# Designing a minibinder for ubiquitin-conjugating enzyme E2 15

The target is fungal ubiquitin-conjugating enzyme E2 15.

Target sequence: MAKLRKKVAEKFSVGIINDNIYEWEVSIFGLDDPYEQGIFKARLTFPATYPLLPPKFKFISEMWHPNVYESGDVCISILNPPGEDAFGYYHDDECWTPVLDVEKVIMCVISLLDRPEPNSPANLNAAIEFRNDIALYKKKVRRLARRTIED

Starting binder: SRELERELRRLEKLLEMLSEKIRSLEEEYEEVKREPGDGDSESELRFIEVQIMLNKHIYINVAKMYERVKEELRRRRQ

Computed backbone of the complex, before any changes:
């Protein structure tokens, strides 16, 4: 238990945006190369019907990643909302379920940064670079990581 | 009225889920307070705290929806 809690504190922190408990700033840090040294800011927005519907996760820091749109929105299966029958008869496989929690969402995004999903590209150019020119991909990501901590 | 009854049951289940999540988070908060680890316990406690705050706010809003649906069902039985 304590070891798992330490891992959470070592990878991200959260704050409330404008005293609105439905909007959080998430800072992600302590990642390995090519994200090393970076502090990546994201916004986590909760719907009024959470946890029936998933939150929205959007990077505010500029990102270069196959599964992150240029807008900063993250393309990840666990954030796909279920249908109207979410509790009874809809897919339990890869989509959002109400038993998921905020920690799992954030850790899944962190895991996605390290291991892109090849079948659902949100940024085609980044996906092509990741597969065909990993050195260039990492160079771009390292540049963006340095930018996150610059004035 | 069948539609309203389904909605009421759905809202009731959601309230149960939120209540259990809040209870679990409150227990976790007290555990971390009693036995801080080697890491940044202030940041860990803050993360648990904001989760508790969020779930309590949602609980209040869902409870209001539950009461509105319950009152509408009562009105239709006149």
């Amino acid at each position: 238990m304590a070891k798992l809690r330490k891992k959470v504190a070592e990878k991200f922190s959260v704050g409330i945006i404008n005293d609105n408990i439905y909007e959080w700033e998430v800072s992600i840090f302590g990642l390995d190369d090519p994200y090393e040294q970076g502090i990546f800011k994201a916004r986590l927005t909760f719907p009024a019907t959470y946890p029936l519907l998933p939150p929205k996760f959007k990077f505010i820091s500029e990102m270069w990643h196959p599964n992150v749109y240029e807008s900063g929105d993250v393309c990840i299966s666990i954030l796909n909302p279920p249908g109207e029958d979410a509790f009874g008869y809809y897919h339990d496989d890869e989509c959002w379920t109400p038993v998921l929690d905020v920690e799992k969402v954030i850790m899944c995004v962190i895991s996605l940064l390290d291991r892109p999903e090849p079948n659902s590209p949100a940024n085609l150019n980044a996906a092509i670079e990741f597969r065909n020119d990993i050195a260039l991909y990492k160079k771009k990501v390292r540049r963006l990581a340095r930018r996150t901590i610059e004035d | 009225s069948r539609e309203l009854e389904r909605e009421l049951r759905r809202l009731e289940k959601l309230l149960e889920m939120l209540s259990e999540k809040i209870r679990s988070l409150e227990e976790e908060y007290e555990e971390v307070k009693r036995e801080p680890g080697d890491g940044d316990s202030e940041s860990e406690l803050r993360f648990i705290e904001v989760q508790i705050m969020l779930n309590k706010h949602i609980y209040i809003n869902v409870a209001k929806m539950y009461e509105r649906v319950k009152e509408e069902l009562r009105r239709r039985r006149q």

All structures and binding effects described here are predicted by computation; none is measured in a laboratory.

## K21Y, E28M and F47Y

In the binder's first helix, K21 grazes the target and E28 forms a salt bridge with target R5. In its second, F47 sits against target V8, F12, V14, W24, V102 and E103. What do K21Y, E28M and F47Y do together?

Predicted affinity decreases sharply, and no reliable binding pose emerges. Losing the charge pair or bringing a hydroxyl into a mostly hydrophobic patch could each contribute. The starting design remains the incumbent, the best so far.

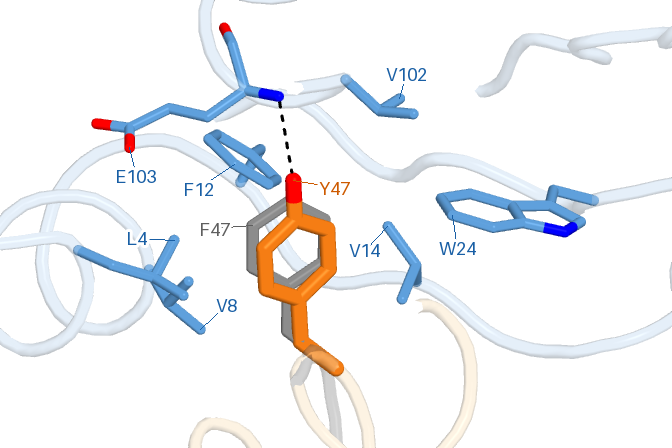
F47Y near target F12, V14 and W24, with the old side chain gray, the new one orange and target residues blue. Here and below, any dashes link polar atoms that lie close in one sampled model; some don't hold up in repeat predictions, and the text doesn't count them.

## E31V, M53N and H57F

Binder E31 has no lasting contact, while M53 and H57 on helix 2 both lean on target I21. How does a mutant with E31V, M53N and H57F fare?

It shows a large decrease in predicted affinity and cannot be placed with confidence. Valine and asparagine are relatively poor helix formers, which may matter.

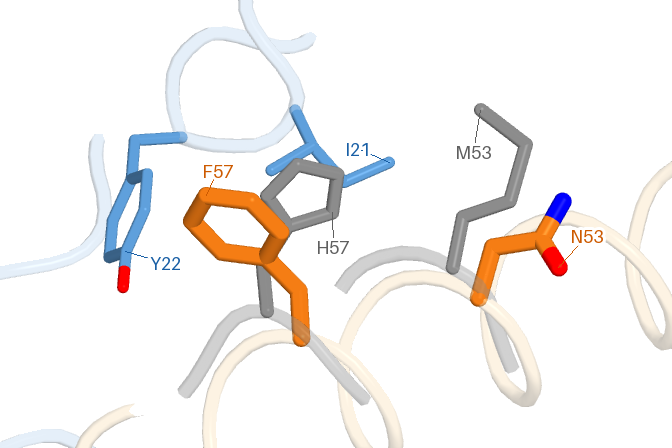
H57F and M53N beside target I21 and Y22.

## E7K, R10F and V50L

E7 and R10 on binder helix 1 make no stable contact; V50 on helix 2 touches target I16 and W24. What follows from E7K, R10F and V50L?

Predicted affinity increases, and this mutant becomes the incumbent. K7 stays free, F10 meets target L52, and L50 adds target V14 and G15 to valine's contacts. Binder M17, K21 and M65 also gain contacts with target V99, D101 and L52, respectively. Wider hydrophobic coverage is a likely reason, though no edit is tested alone.

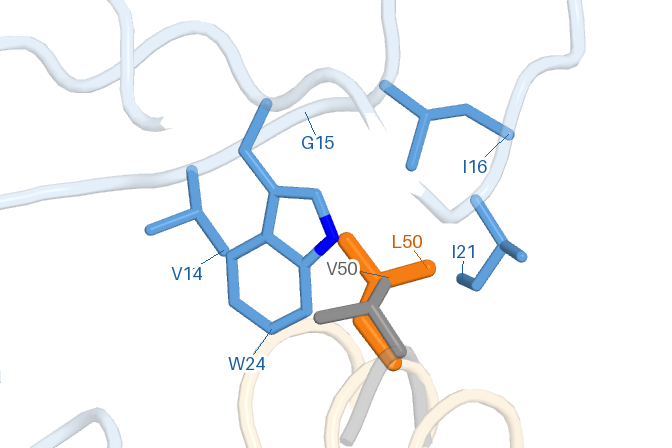
V50L against target V14, G15, I16 and W24.

## L18M and H57W

In the incumbent, L18 on helix 1 has no regular partner and H57 rests on target I21. Do L18M and H57W make a difference?

They decrease predicted affinity. M18 finds no partner, W57 still reaches only target I21, and binder L54 loses target Y22. The bulkier ring may disturb nearby packing without adding any.

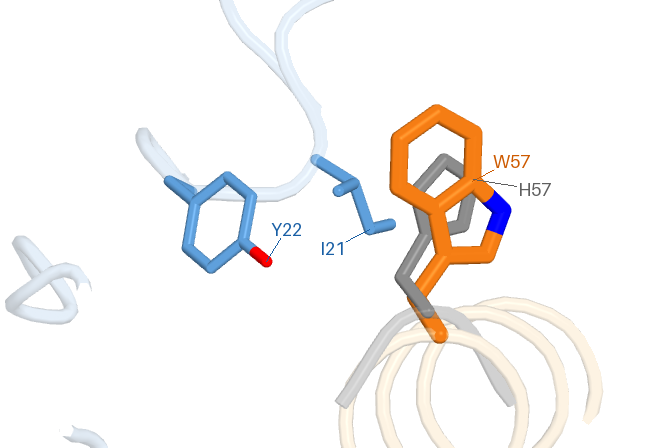
H57W next to target I21 and Y22.

## E44A and I58T

On binder helix 2, E44 forms a salt bridge with target R5, and I58 lies against target Y50 and P51. What happens with E44A and I58T?

The decrease in predicted affinity is steep, leaving no dependable pose. Alanine cannot pair with arginine and threonine is more polar than isoleucine, so two separate attachment points may weaken at once.

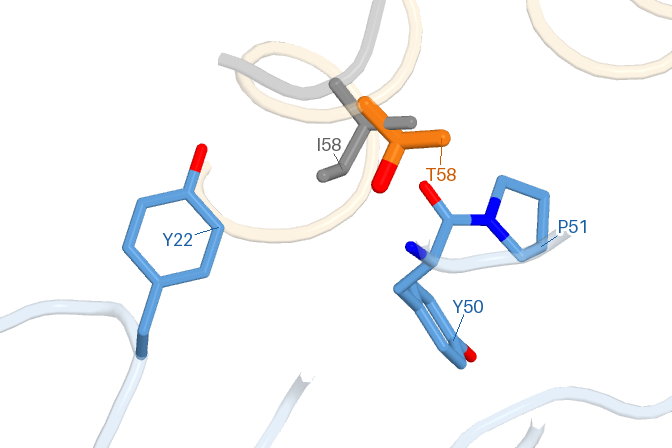
I58T, overlaid on the incumbent's pose, near target Y22, Y50 and P51.

## S43A, F47Q and Q51I

Binder S43 brushes target S13, F47 covers the hydrophobic patch around target W24, and Q51 skims target W24 and E103. Where do S43A, F47Q and Q51I lead?

They lead to a large decrease in predicted affinity. A43 is free and I51 touches target E103. Q47 retains only target V14, hydrogen bonding to its backbone, which probably cannot repay the ring's lost packing.

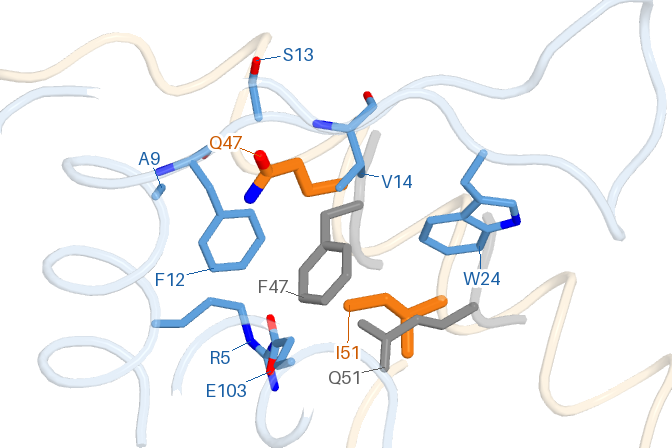
F47Q and Q51I near target V14, W24 and E103.

## G39W and F47K

G39, in the loop between the binder's helices, has no lasting contact, whereas F47 touches five target residues. What comes of G39W with F47K?

Predicted affinity is essentially unchanged, so the incumbent stays. W39 is free, and K47 touches target F12 and hydrogen bonds to its backbone. The binder shifts, losing target V99 and D101 while helix 1 makes new contacts with target T49, P51 and L52. The altered pose may compensate for the missing ring.

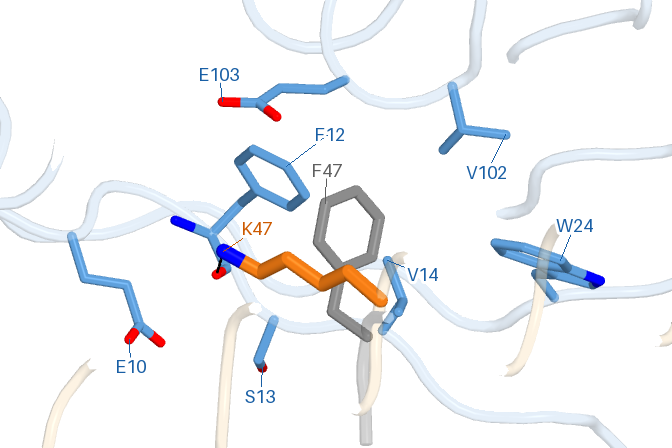
F47K near target F12, V14 and W24.

## F10Y, R46M and F47Y

Binder F10 rests on target L52, R46 grazes target V14 and I16, and F47 occupies its patch. How do F10Y, R46M and F47Y affect the complex?

Predicted affinity decreases greatly. Y10 adds target F87, and M46 merely brushes target G15. Y47 hydrogen bonds to the backbone of target E103 but loses target V102. Binder V32 and E35 lose target R5, and L50 loses target V14, suggesting a poorer overall fit.

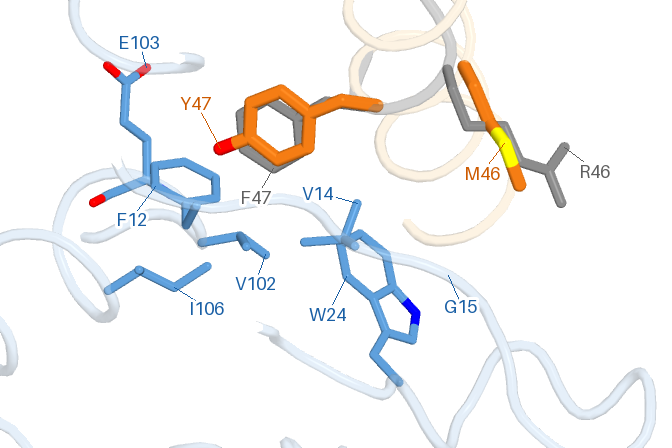
F47Y and R46M near target V14, G15 and E103.

## F47D and L54A

Binder F47 and L54 both touch target W24, and L54 also meets target I21, Y22 and F46. What is the effect of F47D and L54A?

A severe decrease in predicted affinity results, with no trustworthy pose. Shrinking two central hydrophobic side chains, and placing a negative charge near target E103, probably undermines the interface.

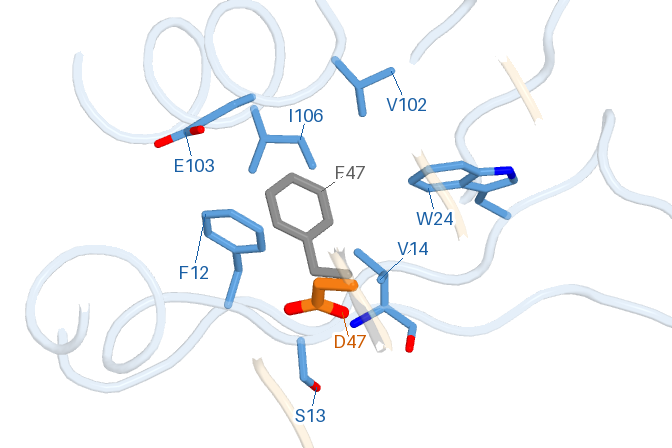
F47D, overlaid on the incumbent's pose, near target V14, W24 and E103.

## G37S, S43D and F47Y

Binder loop residue G37 skims target K6, S43 skims target S13, and F47 lies in the patch. What about G37S, S43D and F47Y?

This mutant's predicted affinity decreases. S37 and D43 are free, while Y47 touches target V8, F12 and V14 but no longer W24, V102 or E103. That reduced coverage may outweigh a regained salt bridge between binder E28 and target R5.

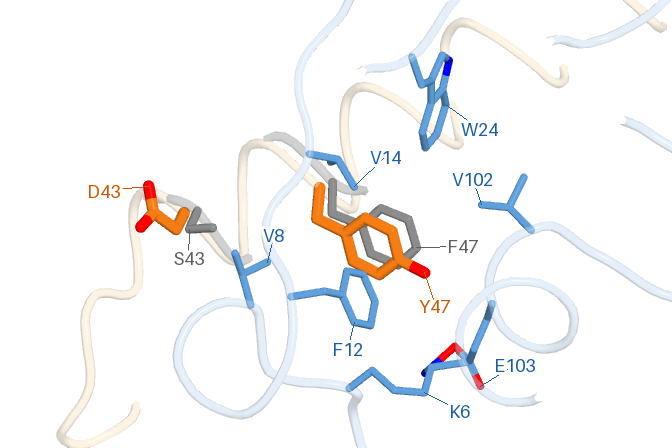
F47Y and S43D near target K6, V8, F12 and V14.

## L54I and I58W

Binder L54 contacts target I21, Y22, W24 and F46, and a turn later I58 contacts target Y50 and P51. How are L54I and I58W received?

Predicted affinity decreases. I54 loses target F46, while W58 gives up target P51 and spreads over Y22, F46, Y50 and V102. Despite that reach, the pair may fit the surface less well.

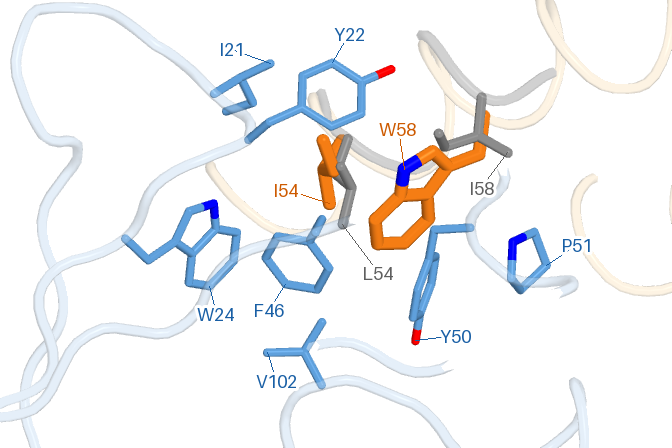
L54I and I58W among target Y22, W24, F46 and Y50.

## K21R and M53E

Binder K21 forms a salt bridge with target D101, and M53 leans on target I21. What do K21R and M53E bring?

They bring an increase in predicted affinity, and both carry forward into the new incumbent. R21 still touches target D101 but trades the salt bridge for hydrogen bonds to the backbone of target P98 and V99. E53 keeps target I21. Arginine's several donors plausibly suit this loop's carbonyls, although E53 may share the credit.

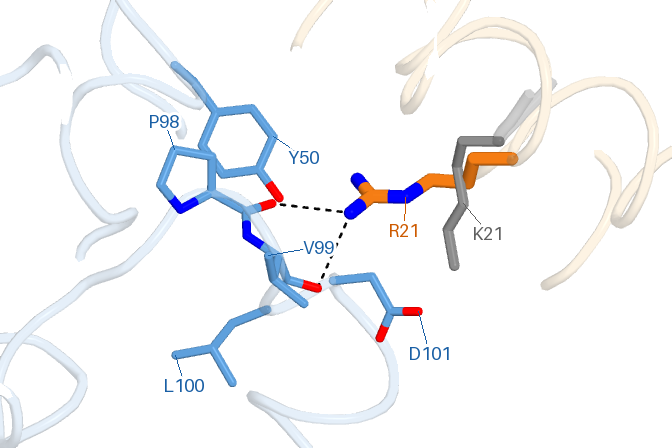
K21R beside target P98, V99 and D101.

## E31Q and D38Q

E31 on binder helix 1 only grazes target M1, and loop residue D38 has no stable partner. Do E31Q and D38Q matter?

Predicted affinity holds level, and the incumbent stays. Neither glutamine engages the target, so these charges appear dispensable.

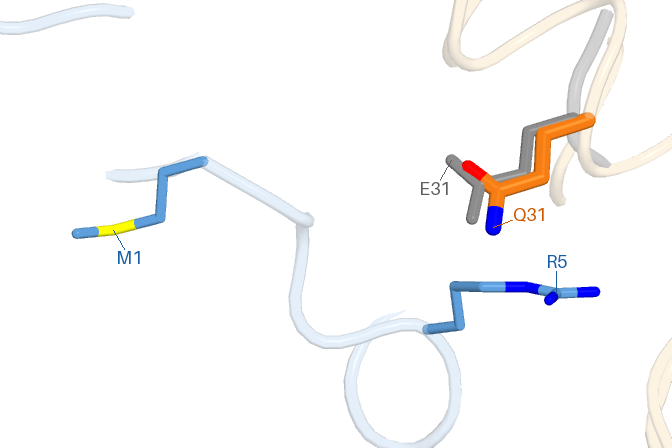
E31Q near target M1 and R5.

## L25D and F47Y

L25 on binder helix 1 makes no lasting target contact; F47 touches six target residues. What results from L25D with F47Y?

The result is a decrease in predicted affinity. D25 is free, and Y47 keeps all six partners while hydrogen bonding to the backbone of target E103. However, binder M17 and R21 lose target P98, and R21 loses target D101. Aspartate may unsettle helix 1, though tyrosine is not cleared of blame.

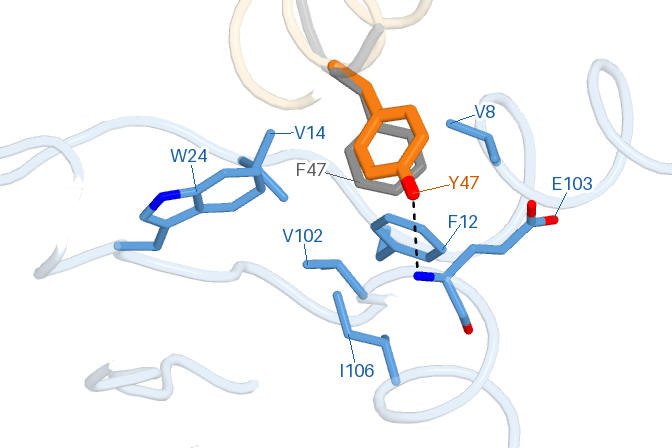
F47Y among target F12, W24, V102 and E103.

## D40K, F47Y and I58A

Binder loop residue D40 brushes target A9, F47 fills its patch, and I58 touches target Y50 and P51. How does the combination D40K, F47Y and I58A compare?

Predicted affinity barely moves, leaving the incumbent in place. K40 is free, Y47 keeps only target F12, V14 and W24, and A58 retains both partners as helix 1 contacts rearrange. The contacts do not explain why this Y47 mutant holds up when earlier ones do not.

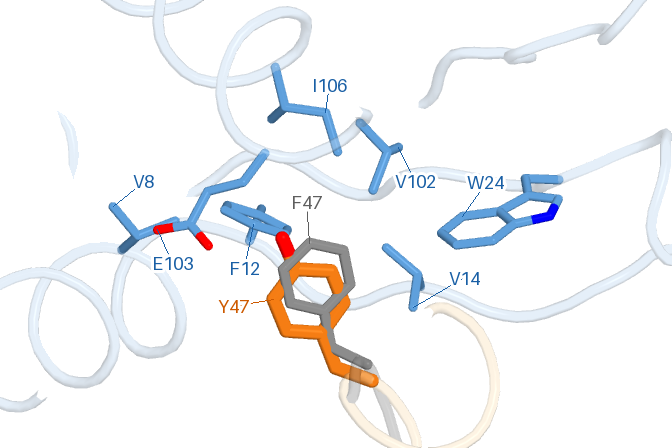
F47Y near target F12, V14 and W24.

## F10K and E31P

In the incumbent, F10 lies against target L52 and F87, while E31 skims target M1. What do F10K and E31P do?

Predicted affinity decreases steeply. Neither new residue holds a contact, and binder K7 and L11 lose target F87 as well. Removing the ring probably loosens this cluster, and proline may also distort helix 1.

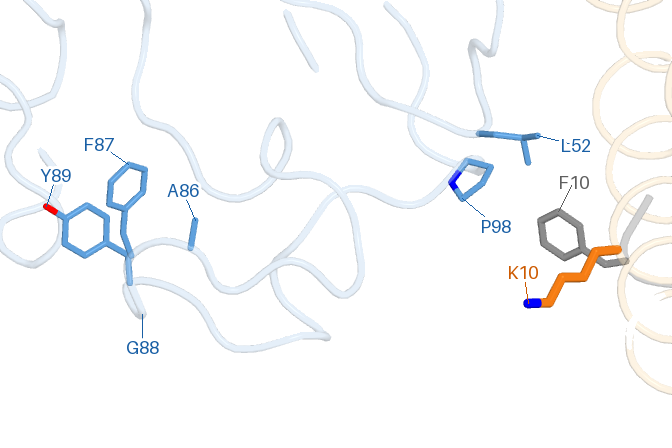
F10K near target L52, F87 and Y89.

## R9M and E31Q

On helix 1, binder R9 has only slight contact with target Y89, as does E31 with target M1. Is anything altered by R9M and E31Q?

There is no appreciable change in predicted affinity, and the incumbent stands. Both new side chains stay clear of the target, consistent with peripheral positions.

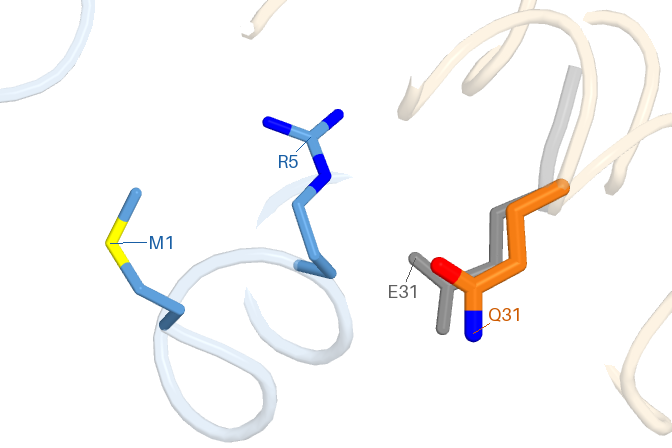
E31Q by target M1 and R5.

## R6A and F47N

R6 on binder helix 1 rests on target Y89, and F47 spans the patch around target W24. How does a mutant with R6A and F47N behave?

Its predicted affinity decreases sharply. A6 loses its partner and N47 keeps only target V14. The binder shifts, with K7 and L11 leaving target F87, and new contacts with target Y50 and P51 apparently fail to compensate.

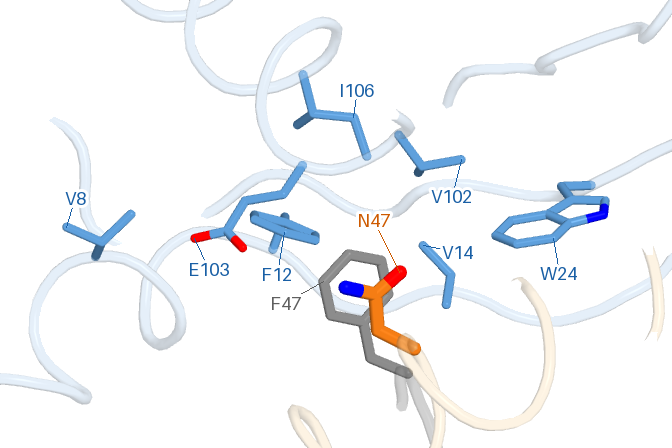
F47N near target F12, V14 and W24.

## D38S and F47A

Binder D38 has no lasting contact, while F47 has its six partners. What follows D38S and F47A?

A large decrease in predicted affinity follows. S38 is free, A47 hardly reaches target V14, and binder R21 loses its hydrogen bond to target P98. Since an earlier mutant tolerates an edit at position 38, the vacated patch is the likelier cause.

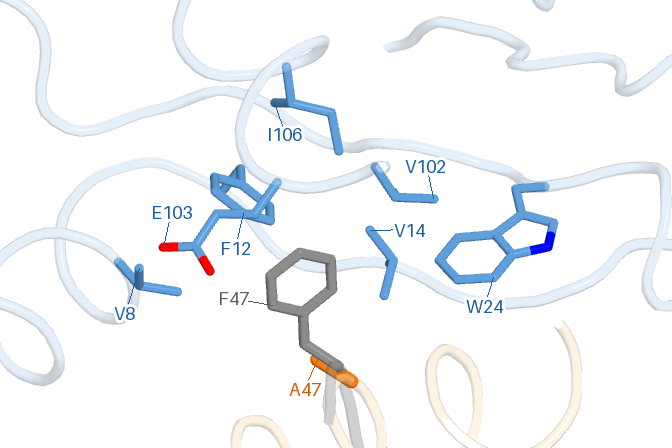
F47A near target V14, W24 and V102.

## The final design

The best design carries E7K, R10F, K21R, V50L and M53E. Its predicted affinity is greatly increased over the start, and its interface is modelled with confidence.

Final binder: SRELERKLRFLEKLLEMLSERIRSLEEEYEEVKREPGDGDSESELRFIELQIELNKHIYINVAKMYERVKEELRRRRQ

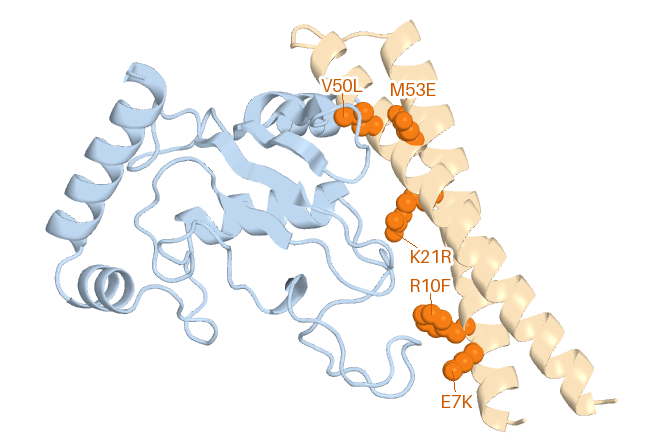
The final complex, with the target pale blue, the binder pale orange and side chains that differ from the start as orange spheres.

## What this target wants

The predictions favor a hydrophobic face on binder helix 2: phenylalanine at 47 and leucines at 50 and 54, surrounding target W24. No mutant replacing F47 improves on the incumbent, although one with lysine and one with tyrosine match it.

On helix 1, they favor phenylalanine at 10 against target L52 and F87, and arginine at 21 toward the backbone of target P98 and V99. Binder E44 supplies an acidic partner for target R5. These preferences are inferred from combined edits.

Binder positions 9 and 38 appear tolerant, and 31 accepts glutamine. The predictions discourage alanine, aspartate, asparagine or glutamine at 47, tryptophan at 57 or 58, and poor helix formers within the helices. An extra hydrogen bond is no guarantee of higher predicted affinity when packing is lost with it.